Interviewer: What is the target, and where does the binder meet it?

Designer: It is a bacterial bleomycin resistance protein. The binder, an antibody Fv, is modelled against a patch of strands and loops with a short stretch of helix.

Interviewer: The target sequence is: MLGAINHIAICVANLKKSDEFWKPLMDFLGYERTLNSEAISVWESKSTGSATNFWQAKEDHEYKYYAPGLHHIAFNAEQKSEVDDFFNLLQKVGAQVLDTPAKYDHYEPDYYAVYFKDINGFKIELAYTPSAVVNGPKK

The starting antibody is: VH: QVQLQESGPGLVKPSQTLSLTCTVSGYSISGGYSWNWIRQHPGKGLEWIGYIDSDGDTNYNPSLKSRVTISRDTSKNQFSLKLSSVTAADTAVYYCARLFDDLSYWGQGTLVTVSS VL: DVVMTQSPLSLPVTLGQPASISCRSSQSLKHKYGPWLIEWFQQRPGQSPRLLIYGLSNRASGVPDRFSGSGSGTDFTLKISRVEAEDVGVYYCYQDLNGTKTFGQGTKLEIK

Computed backbone of the complex, before any changes:
């Protein structure tokens, strides 16, 4: 599909620790790790083939929320129950939940999402958006 | 500015344990990366022994794994190699190194001779 | 384990002439999203190894541009466009796939 995000590559402060934090979350989100090295960890979606890559940072600069750069990343949920189940997983792994599952009807009627902060301080969302969900997205 | 330096006895008797320490300056060994031991037998190539990473987890060359222990002392910024039950075949120059792309650094190496 | 096989193991070269060293890996070191997991080290006589090339073709800081790396999948080449006296030493290819690190056997470059 022209214009679909092929992959996202994110620098992280400590690759091993980021990968350990993300592993149970990536497993839930349907990703498989296809490369694991000291420089990079690659997670490929089993359903779409897109990827999320974590790169070991070579600089000791601190990530700053609202500075130019990444604001947040949202992963897709196909049902509200997946958002709730993911929230339970976030609690089990001790992740910092920013906003518990809730509706955001002002974005779109029945928009349902959870927000958390990863080990690097990145804001992450899992969102159910009815307009993006059908019996699969239009191909 | 990252520097690594090996230290330890240059002579070890057969059946004893070879023990080496690497002192790191310019970077904290608990701050990231893996911290490696590599050896080079006389007139031969490089053989990776193993590493200890910033979390203290280890990974060893399968051919040496039964005899190797790598440990660290983060308060002294040092990591150490112990190789048990040595023979003359363990005579080599031993290097410590950080192996990470253009941030790779090696110690100067230390010769360890295994002899009666 | 990924096996790294170098050829030749001994490489006599006339000063000013090109040199080429081959390395073959038992598994692909290419990933569609990641860097090539192949590096080259140089060890001059009596010295510790130093990094020459990382990520297939990136020269480390201070490495002259007469050194270049290339390759595909499992076949890799280090080239020196014009050999100088300071290039004498042993060259190693290296891989870091899946946490177990391995070196090639080494190629000894000599001036003939």
């Amino acid at each position: 599909m022209l214009g679909a995000i092929n992959h996202i590559a994110i620098c992280v402060a400590n690759l091993k620790k980021s990968d350990e934090f993300w592993k149970p979350l990536m497993d839930f989100l349907g990703y498989e790790r296809t490369l694991n090295s000291e420089a990079i960890s690659v997670w490929e979606s089993k359903s779409t083939g897109s990827a999320t890559n974590f790169w070991q940072a070579k600089e000791d600069h601190e990530y700053k929320y609202y500075a130019p750069g990444l604001h947040h990343i949202a992963f897709n949920a196909e049902q509200k129950s997946e958002v709730d189940d993911f929230f339970n997983l976030l609690q089990k792994v001790g992740a910092q939940v920013l906003d518990t599952p809730a509706k955001y009807d002002h974005y779109e009627p029945d928009y349902y999402a959870v927000y958390f902060k990863d080990i690097n301080g990145f804001k992450i969302e899992l969102a159910y958006t009815p307009s993006a969900v059908v019996n699969g997205p239009k191909k | 500015q990252v520097q690594l330096q090996e230290s330890g006895p240059g002579l070890v008797k057969p059946s004893q344990t070879l023990s080496l320490t690497c002192t790191v300056s310019g970077y904290s060994i608990s701050g990231g990366y893996s911290w490696n031991w590599i050896r080079q037998h006389p007139g031969k190539g490089l053989e990776w022994i193993g590493y200890i990473d910033s979390d203290g987890d280890t990974n060893y060359n399968p051919s040496l794994k039964s005899r190797v222990t790598i440990s660290r002392d983060t308060s002294k910024n040092q990591f150490s190699l112990k190789l048990s039950s040595v023979t003359a075949a363990d005579t080599a120059v031993y290097y410590c190194a950080r192996l990470f792309d253009d941030l790779s650094y090696w110690g100067q190496g230390t010769l360890v001779t295994v002899s009666s | 384990d990924v096996v790294m096989t170098q050829s030749p193991l001994s490489l006599p070269v006339t000063l000013g002439q090109p040199a080429s060293i081959s390395c073959r890996s038992s598994q692909s070191l290419k990933h569609k999203y990641g860097p090539w997991l192949i590096e080259w080290f140089q060890q001059r006589p009596g010295q510790s190894p130093r990094l020459l090339i990382y990520g297939l073709s990136n020269r480390a800081s201070g490495v002259p541009d007469r050194f270049s790396g290339s390759g595909s999948g499992t076949d890799f080449t280090l080239k020196i466009s014009r050999v100088e006296a300071e290039d004498v030493g042993v060259y190693y290819c290296y891989q870091d796939l899946n946490g177990t690190k391995t070196f090639g056997q080494g190629t000894k470059l000599e001036i003939k």

How should I read the results?

Designer: Structures and binding outcomes alike come from computation, not measurement. H: and L: mark the antibody's heavy and light chains, each numbered sequentially, and unprefixed residues are the target's. Each trial modifies the incumbent, the best design so far.

Interviewer: The first trial is L:Tyr33Arg/L:Gly34Ala. The tyrosine lies against His7, Val42, Glu44 and Ala51 and hydrogen-bonds to the Gly49 backbone, while the glycine grazes Leu35 and Ile40. What happens?

Designer: The pair is predicted to be harmless, without a gain, so the starting design stays. Neither new residue is placed reliably enough to say why.

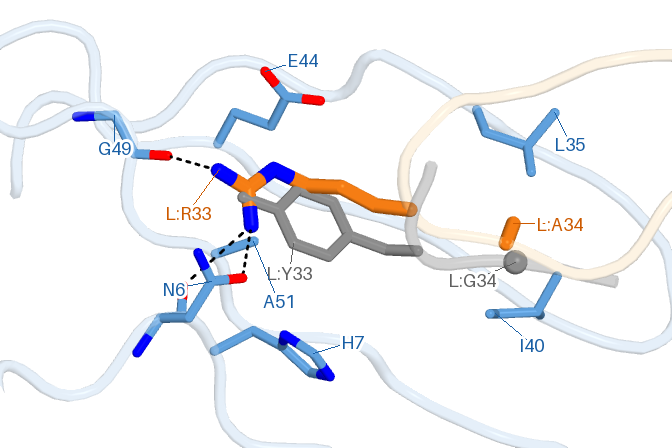
L:Tyr33Arg/L:Gly34Ala near His7, Leu35 and Glu44, with old side chains gray, new ones orange and target residues blue. These views use one predicted model apiece and draw its polar contacts as dashes; some don't hold up in repeat predictions, and the text doesn't count them.

Interviewer: What about H:Leu99Asp/L:Tyr33Ile, replacing that tyrosine and a leucine that brushes Glu38?

Designer: Computed binding goes down. The geometry is uncertain, but aspartate might repel the similarly charged Glu38.

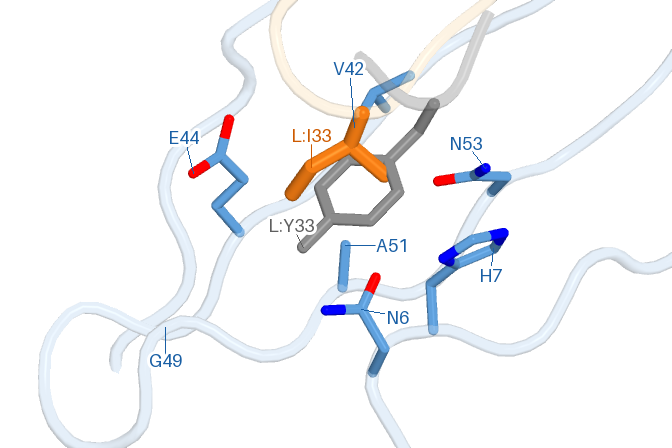
L:Tyr33Ile near His7, Val42 and Glu44.

Interviewer: In H:Ser34Tyr/L:Pro35Glu, the old serine hydrogen-bonds to Glu38 and the proline rests on Ile40 and Trp55. How does that fare?

Designer: The calculation disfavors it. No dependable structure emerges, though tyrosine could crowd Glu38, and glutamate would put a charge against hydrophobic side chains.

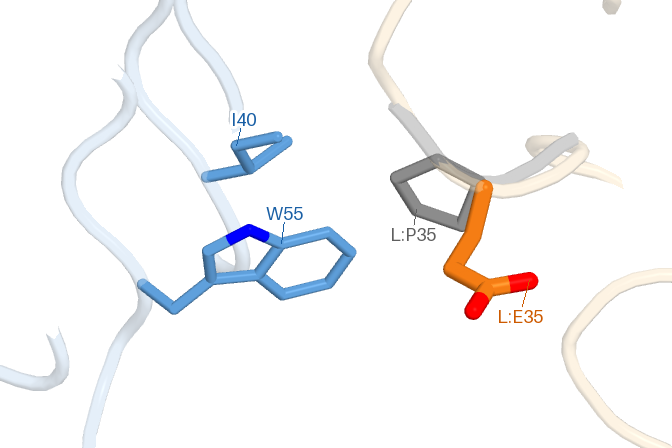
L:Pro35Glu beside Ile40 and Trp55.

Interviewer: And H:Asp57Trp/H:Phe100Ser? The aspartate forms a salt bridge with Lys16 but sits near Glu20, and the phenylalanine contacts Glu38, Ala39, Gln56 and Lys58.

Designer: That is predicted to be harmful. The new arrangement is unclear, and losing either the charge pair or the ring's packing could be responsible.

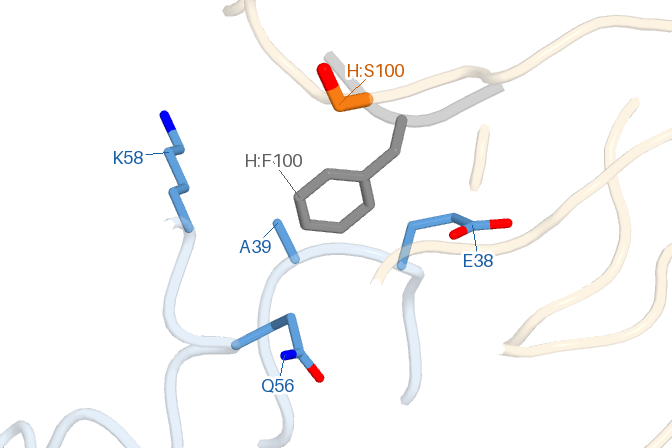
H:Phe100Ser with Glu38, Ala39, Gln56 and Lys58.

Interviewer: H:Ser34Tyr/L:Tyr33Ile recombines earlier changes, at the serine bonded to Glu38 and the tyrosine against His7. What follows?

Designer: Computed binding drops, with no trustworthy placement. Both changes have appeared only in disfavored pairs, so I cannot divide the blame.

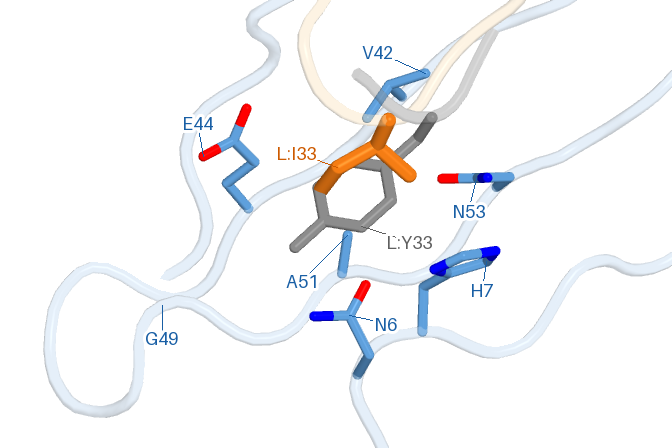
L:Tyr33Ile amid His7, Val42, Gly49 and Ala51.

Interviewer: What of H:Tyr33Ser/L:Tyr54Arg? Both tyrosines skim Lys58, and the heavy-chain one also skims Glu38, Gln56 and Ala57.

Designer: The calculation disfavors the pair. The structure is unsettled, but arginine at this framework position may repel Lys58, or the heavy-chain ring may support its loop.

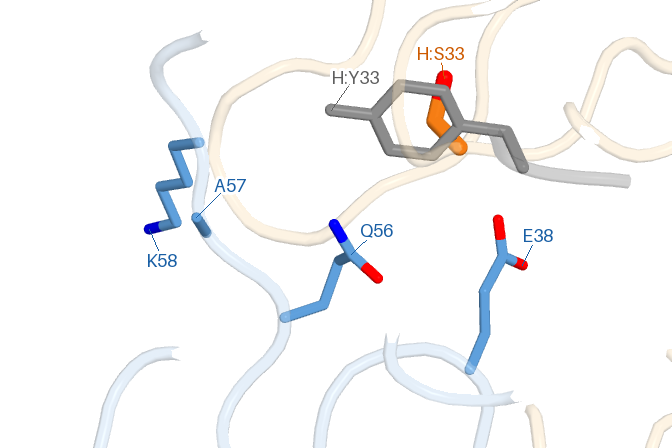
H:Tyr33Ser near Glu38, Gln56, Ala57 and Lys58.

Interviewer: L:Tyr33Leu/L:Thr100Leu replaces the tyrosine against His7 and Val42, and a threonine with no lasting target contact. Does it matter?

Designer: Computed binding is about level, and the incumbent stays. L:Leu33 keeps only the Val42 contact, L:Leu100 makes no stable one, and H:Asp55 loses its bridge to Lys16. The contacts don't explain this tolerance.

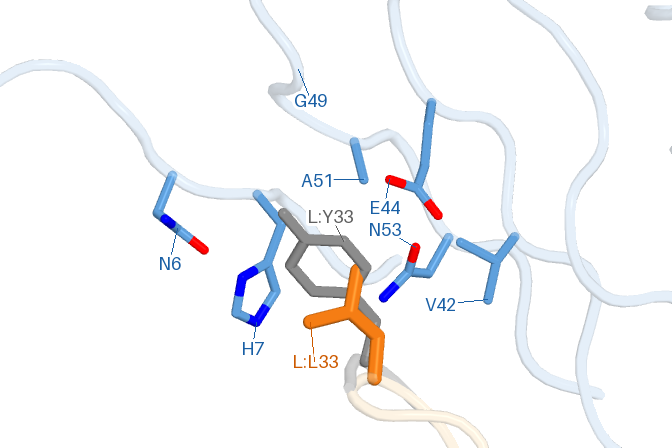
L:Tyr33Leu beside His7, Val42 and Ala51.

Interviewer: In H:Gly32Ser/H:Phe100Leu, the glycine has no regular partner, while the phenylalanine spans Glu38, Ala39, Gln56 and Lys58. What is the verdict?

Designer: The pair is predicted to be helpful and is carried forward. H:Ser32 hydrogen-bonds to the Ala13 backbone, and H:Leu100 still covers Glu38 and Ala39. Hydrogen bonds appear elsewhere to Asn14, Asn53 and Glu38, although the H:Asp55 bridge to Lys16 goes. The added polar contacts plausibly outweigh the losses.

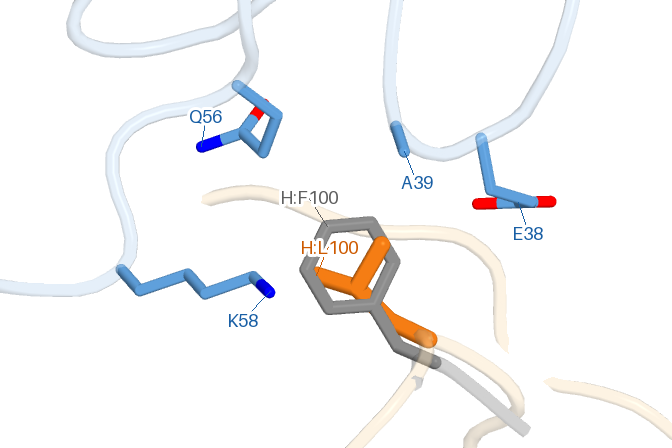
H:Phe100Leu with Glu38, Ala39, Gln56 and Lys58.

Interviewer: How about H:Ser54Tyr/L:Tyr33Phe? The serine hydrogen-bonds to Asn14, and the tyrosine, still against His7, bonds to the Gly49 backbone.

Designer: Computed binding goes up, giving a new incumbent. H:Tyr54 lies along Asn14, Lys16 and Lys17, bonding to the Lys17 backbone. L:Phe33 gives up the Gly49 bond but keeps the ring's packing and adds Asn6. Meanwhile H:Tyr27 engages Asp60. Broader packing is a likely reason.

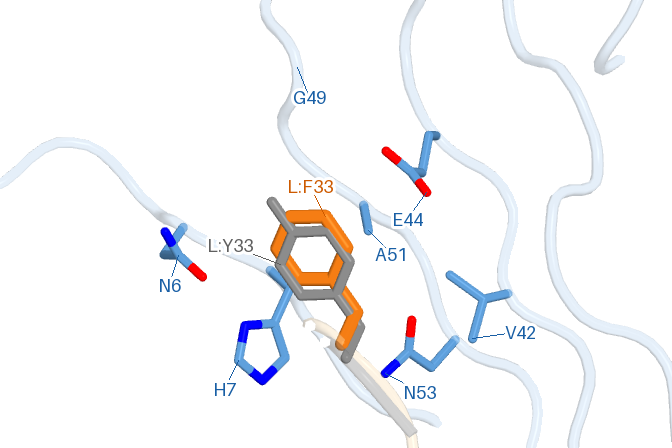
L:Tyr33Phe among Asn6, His7, Val42 and Gly49.

Interviewer: With H:Leu103Gln/L:His31Met, the old leucine leans on Lys58. The histidine hydrogen-bonds to Thr34 and Glu44 and touches Leu35 and Val42. What results?

Designer: The calculation disfavors it. Glutamine scarcely reaches Lys58, and methionine retains only Leu35. H:Tyr27 releases Asp60, and L:Lys32 loses its bridge to Glu44, so the cost may lie on either chain.

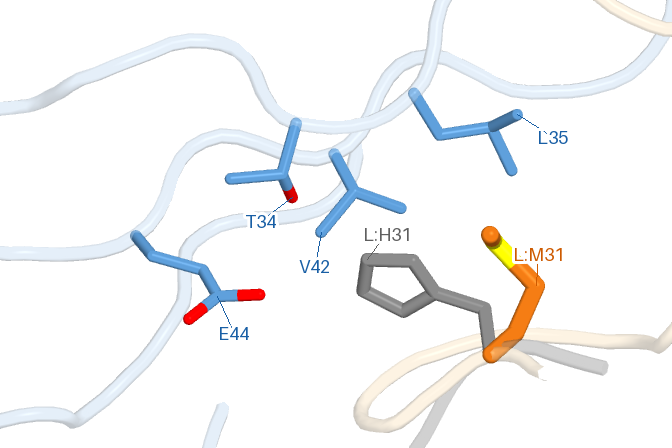
L:His31Met near Thr34, Leu35, Val42 and Glu44.

Interviewer: H:Tyr33Asp/L:His31Arg changes the same histidine and a tyrosine that now rests on Gln56 and bonds to the Ala57 backbone. Which way does it go?

Designer: Computed binding goes down. Arginine keeps Thr34 and Leu35 and forms a salt bridge with Glu44, but aspartate finds no stable partner and H:Tyr27 loses Asp60. The heavy-chain losses probably outweigh the new bridge.

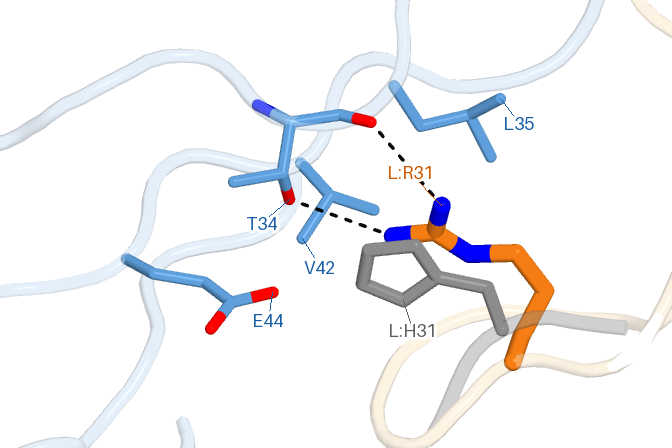
L:His31Arg beside Thr34, Leu35 and Glu44.

Interviewer: And H:Tyr27Phe/L:His31Ile, where the tyrosine touches and hydrogen-bonds to Asp60, and the histidine bonds to Thr34 and Glu44?

Designer: It is predicted to be harmful. Phenylalanine no longer holds Asp60, isoleucine meets only Leu35, and the L:Lys32 bridge to Glu44 disappears. Neither new side chain can hydrogen-bond, which may contribute.

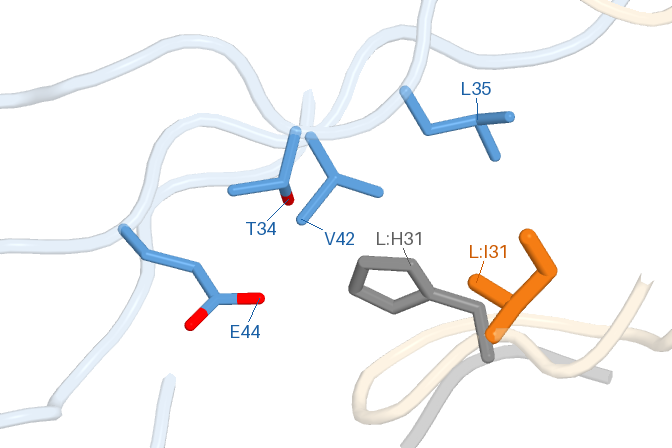
L:His31Ile with Thr34, Leu35 and Glu44.

Interviewer: H:Tyr27Phe/H:Tyr33Leu alters the tyrosine on Asp60 and the one on Gln56 and Ala57. How does it compare?

Designer: The calculation favors the incumbent. H:Leu33 keeps Gln56 but not the Ala57 bond, H:Phe27 again misses Asp60, and H:Ser32 loses its bonds to Ala13 and Asn14. The tyrosine hydroxyls may help anchor this loop.

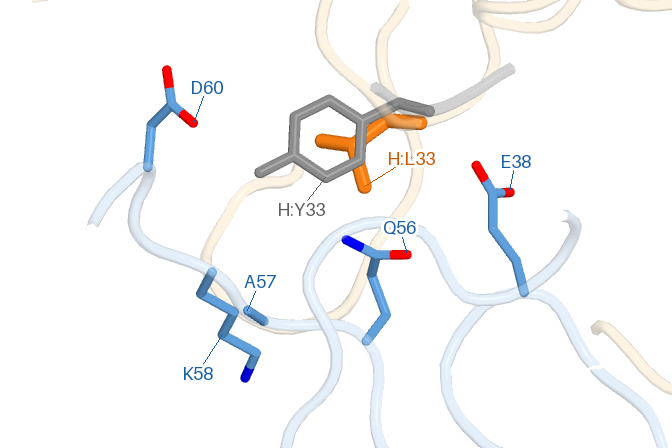
H:Tyr33Leu near Gln56, Ala57 and Asp60.

Interviewer: What about H:Ser32Gln/L:His31Gly? The serine bonds to Ala13 and Asn14, the histidine to Thr34 and Glu44.

Designer: Computed binding goes up, and both changes are kept. Glutamine preserves the Ala13 backbone bond, lies against Asn14 and Gln56, and hydrogen-bonds to Gln56. Glycine merely grazes Leu35, and H:Tyr33 loses Gln56 and Ala57. Glutamine's reach may compensate, or glycine may relax its loop. Either way, the histidine's bonds appear dispensable here.

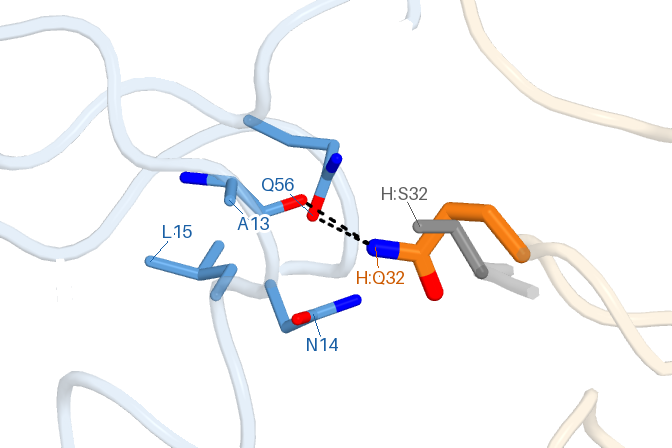
H:Ser32Gln beside Ala13, Asn14 and Gln56.

Interviewer: H:Asp55Ile/H:Leu100Tyr replaces an aspartate now bridging Lys16 and Lys17, and the leucine on Glu38 and Ala39. What happens?

Designer: Computed binding goes down sharply. Neither replacement can be located with confidence. Isoleucine cannot pair with the lysines, and tyrosine might fit poorly, although the similar phenylalanine is accommodated in the starting design.

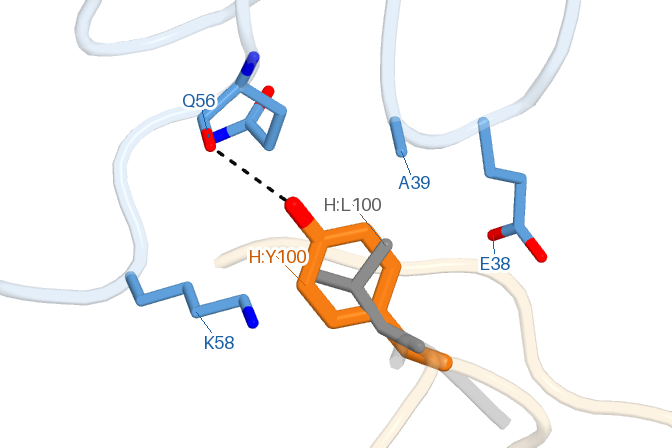
H:Leu100Tyr with Glu38, Ala39, Gln56 and Lys58.

Interviewer: And L:Gly34Ser/L:Thr100Leu? The glycine lightly touches Ile40 and Asn53, and the threonine has no persistent target contact.

Designer: The calculation favors this pair, which joins the incumbent. Serine only brushes Leu35, Ile40, Val42 and Asn53, and leucine finds no lasting partner. The benefit may be indirect: the L:Lys32 backbone bonds to Asn53, L:Leu37 shifts from Ser37 to Ile40, and H:Tyr27 settles against Asp60 again.

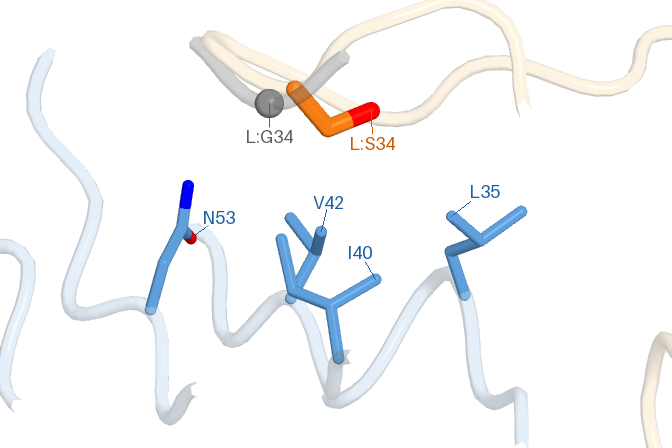
L:Gly34Ser near Leu35, Ile40, Val42 and Asn53.

Interviewer: In H:Tyr54Arg/H:Leu99Ile, the tyrosine rests on Asn14 and Lys17, and the leucine just reaches Glu38. How does it fare?

Designer: It is predicted to be harmful. Arginine touches Asn14 and bonds to the Ala13 backbone but loses Lys17, while isoleucine remains marginal at Glu38. A positive charge probably suits this lysine-bearing patch less than a ring does.

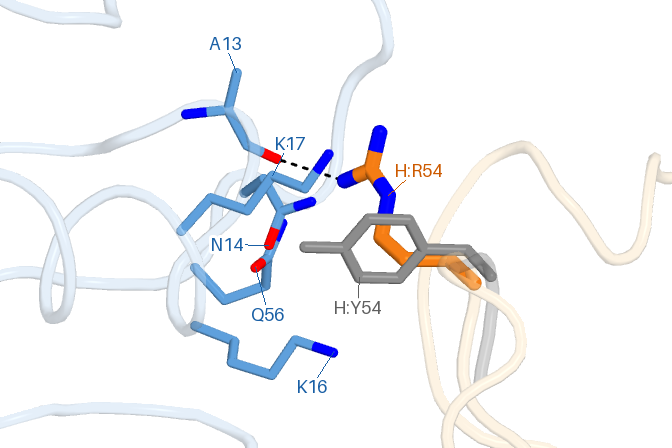
H:Tyr54Arg beside Ala13, Asn14, Lys16 and Lys17.

Interviewer: Which design is best overall?

Designer: The one carrying H:Gly32Gln/H:Ser54Tyr/H:Phe100Leu and L:His31Gly/L:Tyr33Phe/L:Gly34Ser/L:Thr100Leu. Its computed binding is far above the starting design's, with moderate confidence in the modelled interface.

Its sequence is: VH: QVQLQESGPGLVKPSQTLSLTCTVSGYSISGQYSWNWIRQHPGKGLEWIGYIDYDGDTNYNPSLKSRVTISRDTSKNQFSLKLSSVTAADTAVYYCARLLDDLSYWGQGTLVTVSS VL: DVVMTQSPLSLPVTLGQPASISCRSSQSLKGKFSPWLIEWFQQRPGQSPRLLIYGLSNRASGVPDRFSGSGSGTDFTLKISRVEAEDVGVYYCYQDLNGLKTFGQGTKLEIK

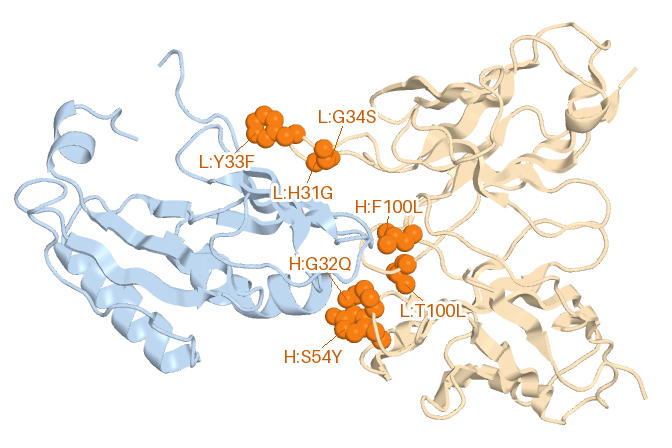
The whole final complex, with the target pale blue, the binder pale orange and side chains that differ from the start as orange spheres.

Interviewer: So what does this target want from a binder?

Designer: The predictions favor acidic side chains facing its lysines: H:Asp53, H:Asp55 and H:Asp57 around Lys16 and Lys17, and H:Asp101 and H:Asp102 at Lys58, with H:Leu103 alongside. Glu38 is met by the small polar H:Ser34, the positive L:Lys101 and the nonpolar H:Leu100. The favored design also has a long polar side chain at H:32 and tyrosines at H:27, H:33 and H:54.

On the light chain, it has small residues at L:31 and L:34, with nonpolar L:Pro35 and L:Leu37 over Trp55, Leu35 and Ile40. Phenylalanine suits L:33, though pairs containing arginine or leucine there are tolerated.

The predictions discourage swapping the lysine-facing aspartates for hydrophobic residues, adding like charges near Glu38 or the lysines, and putting a charge against Trp55. Since every change comes paired with another, each single-position preference remains an inference.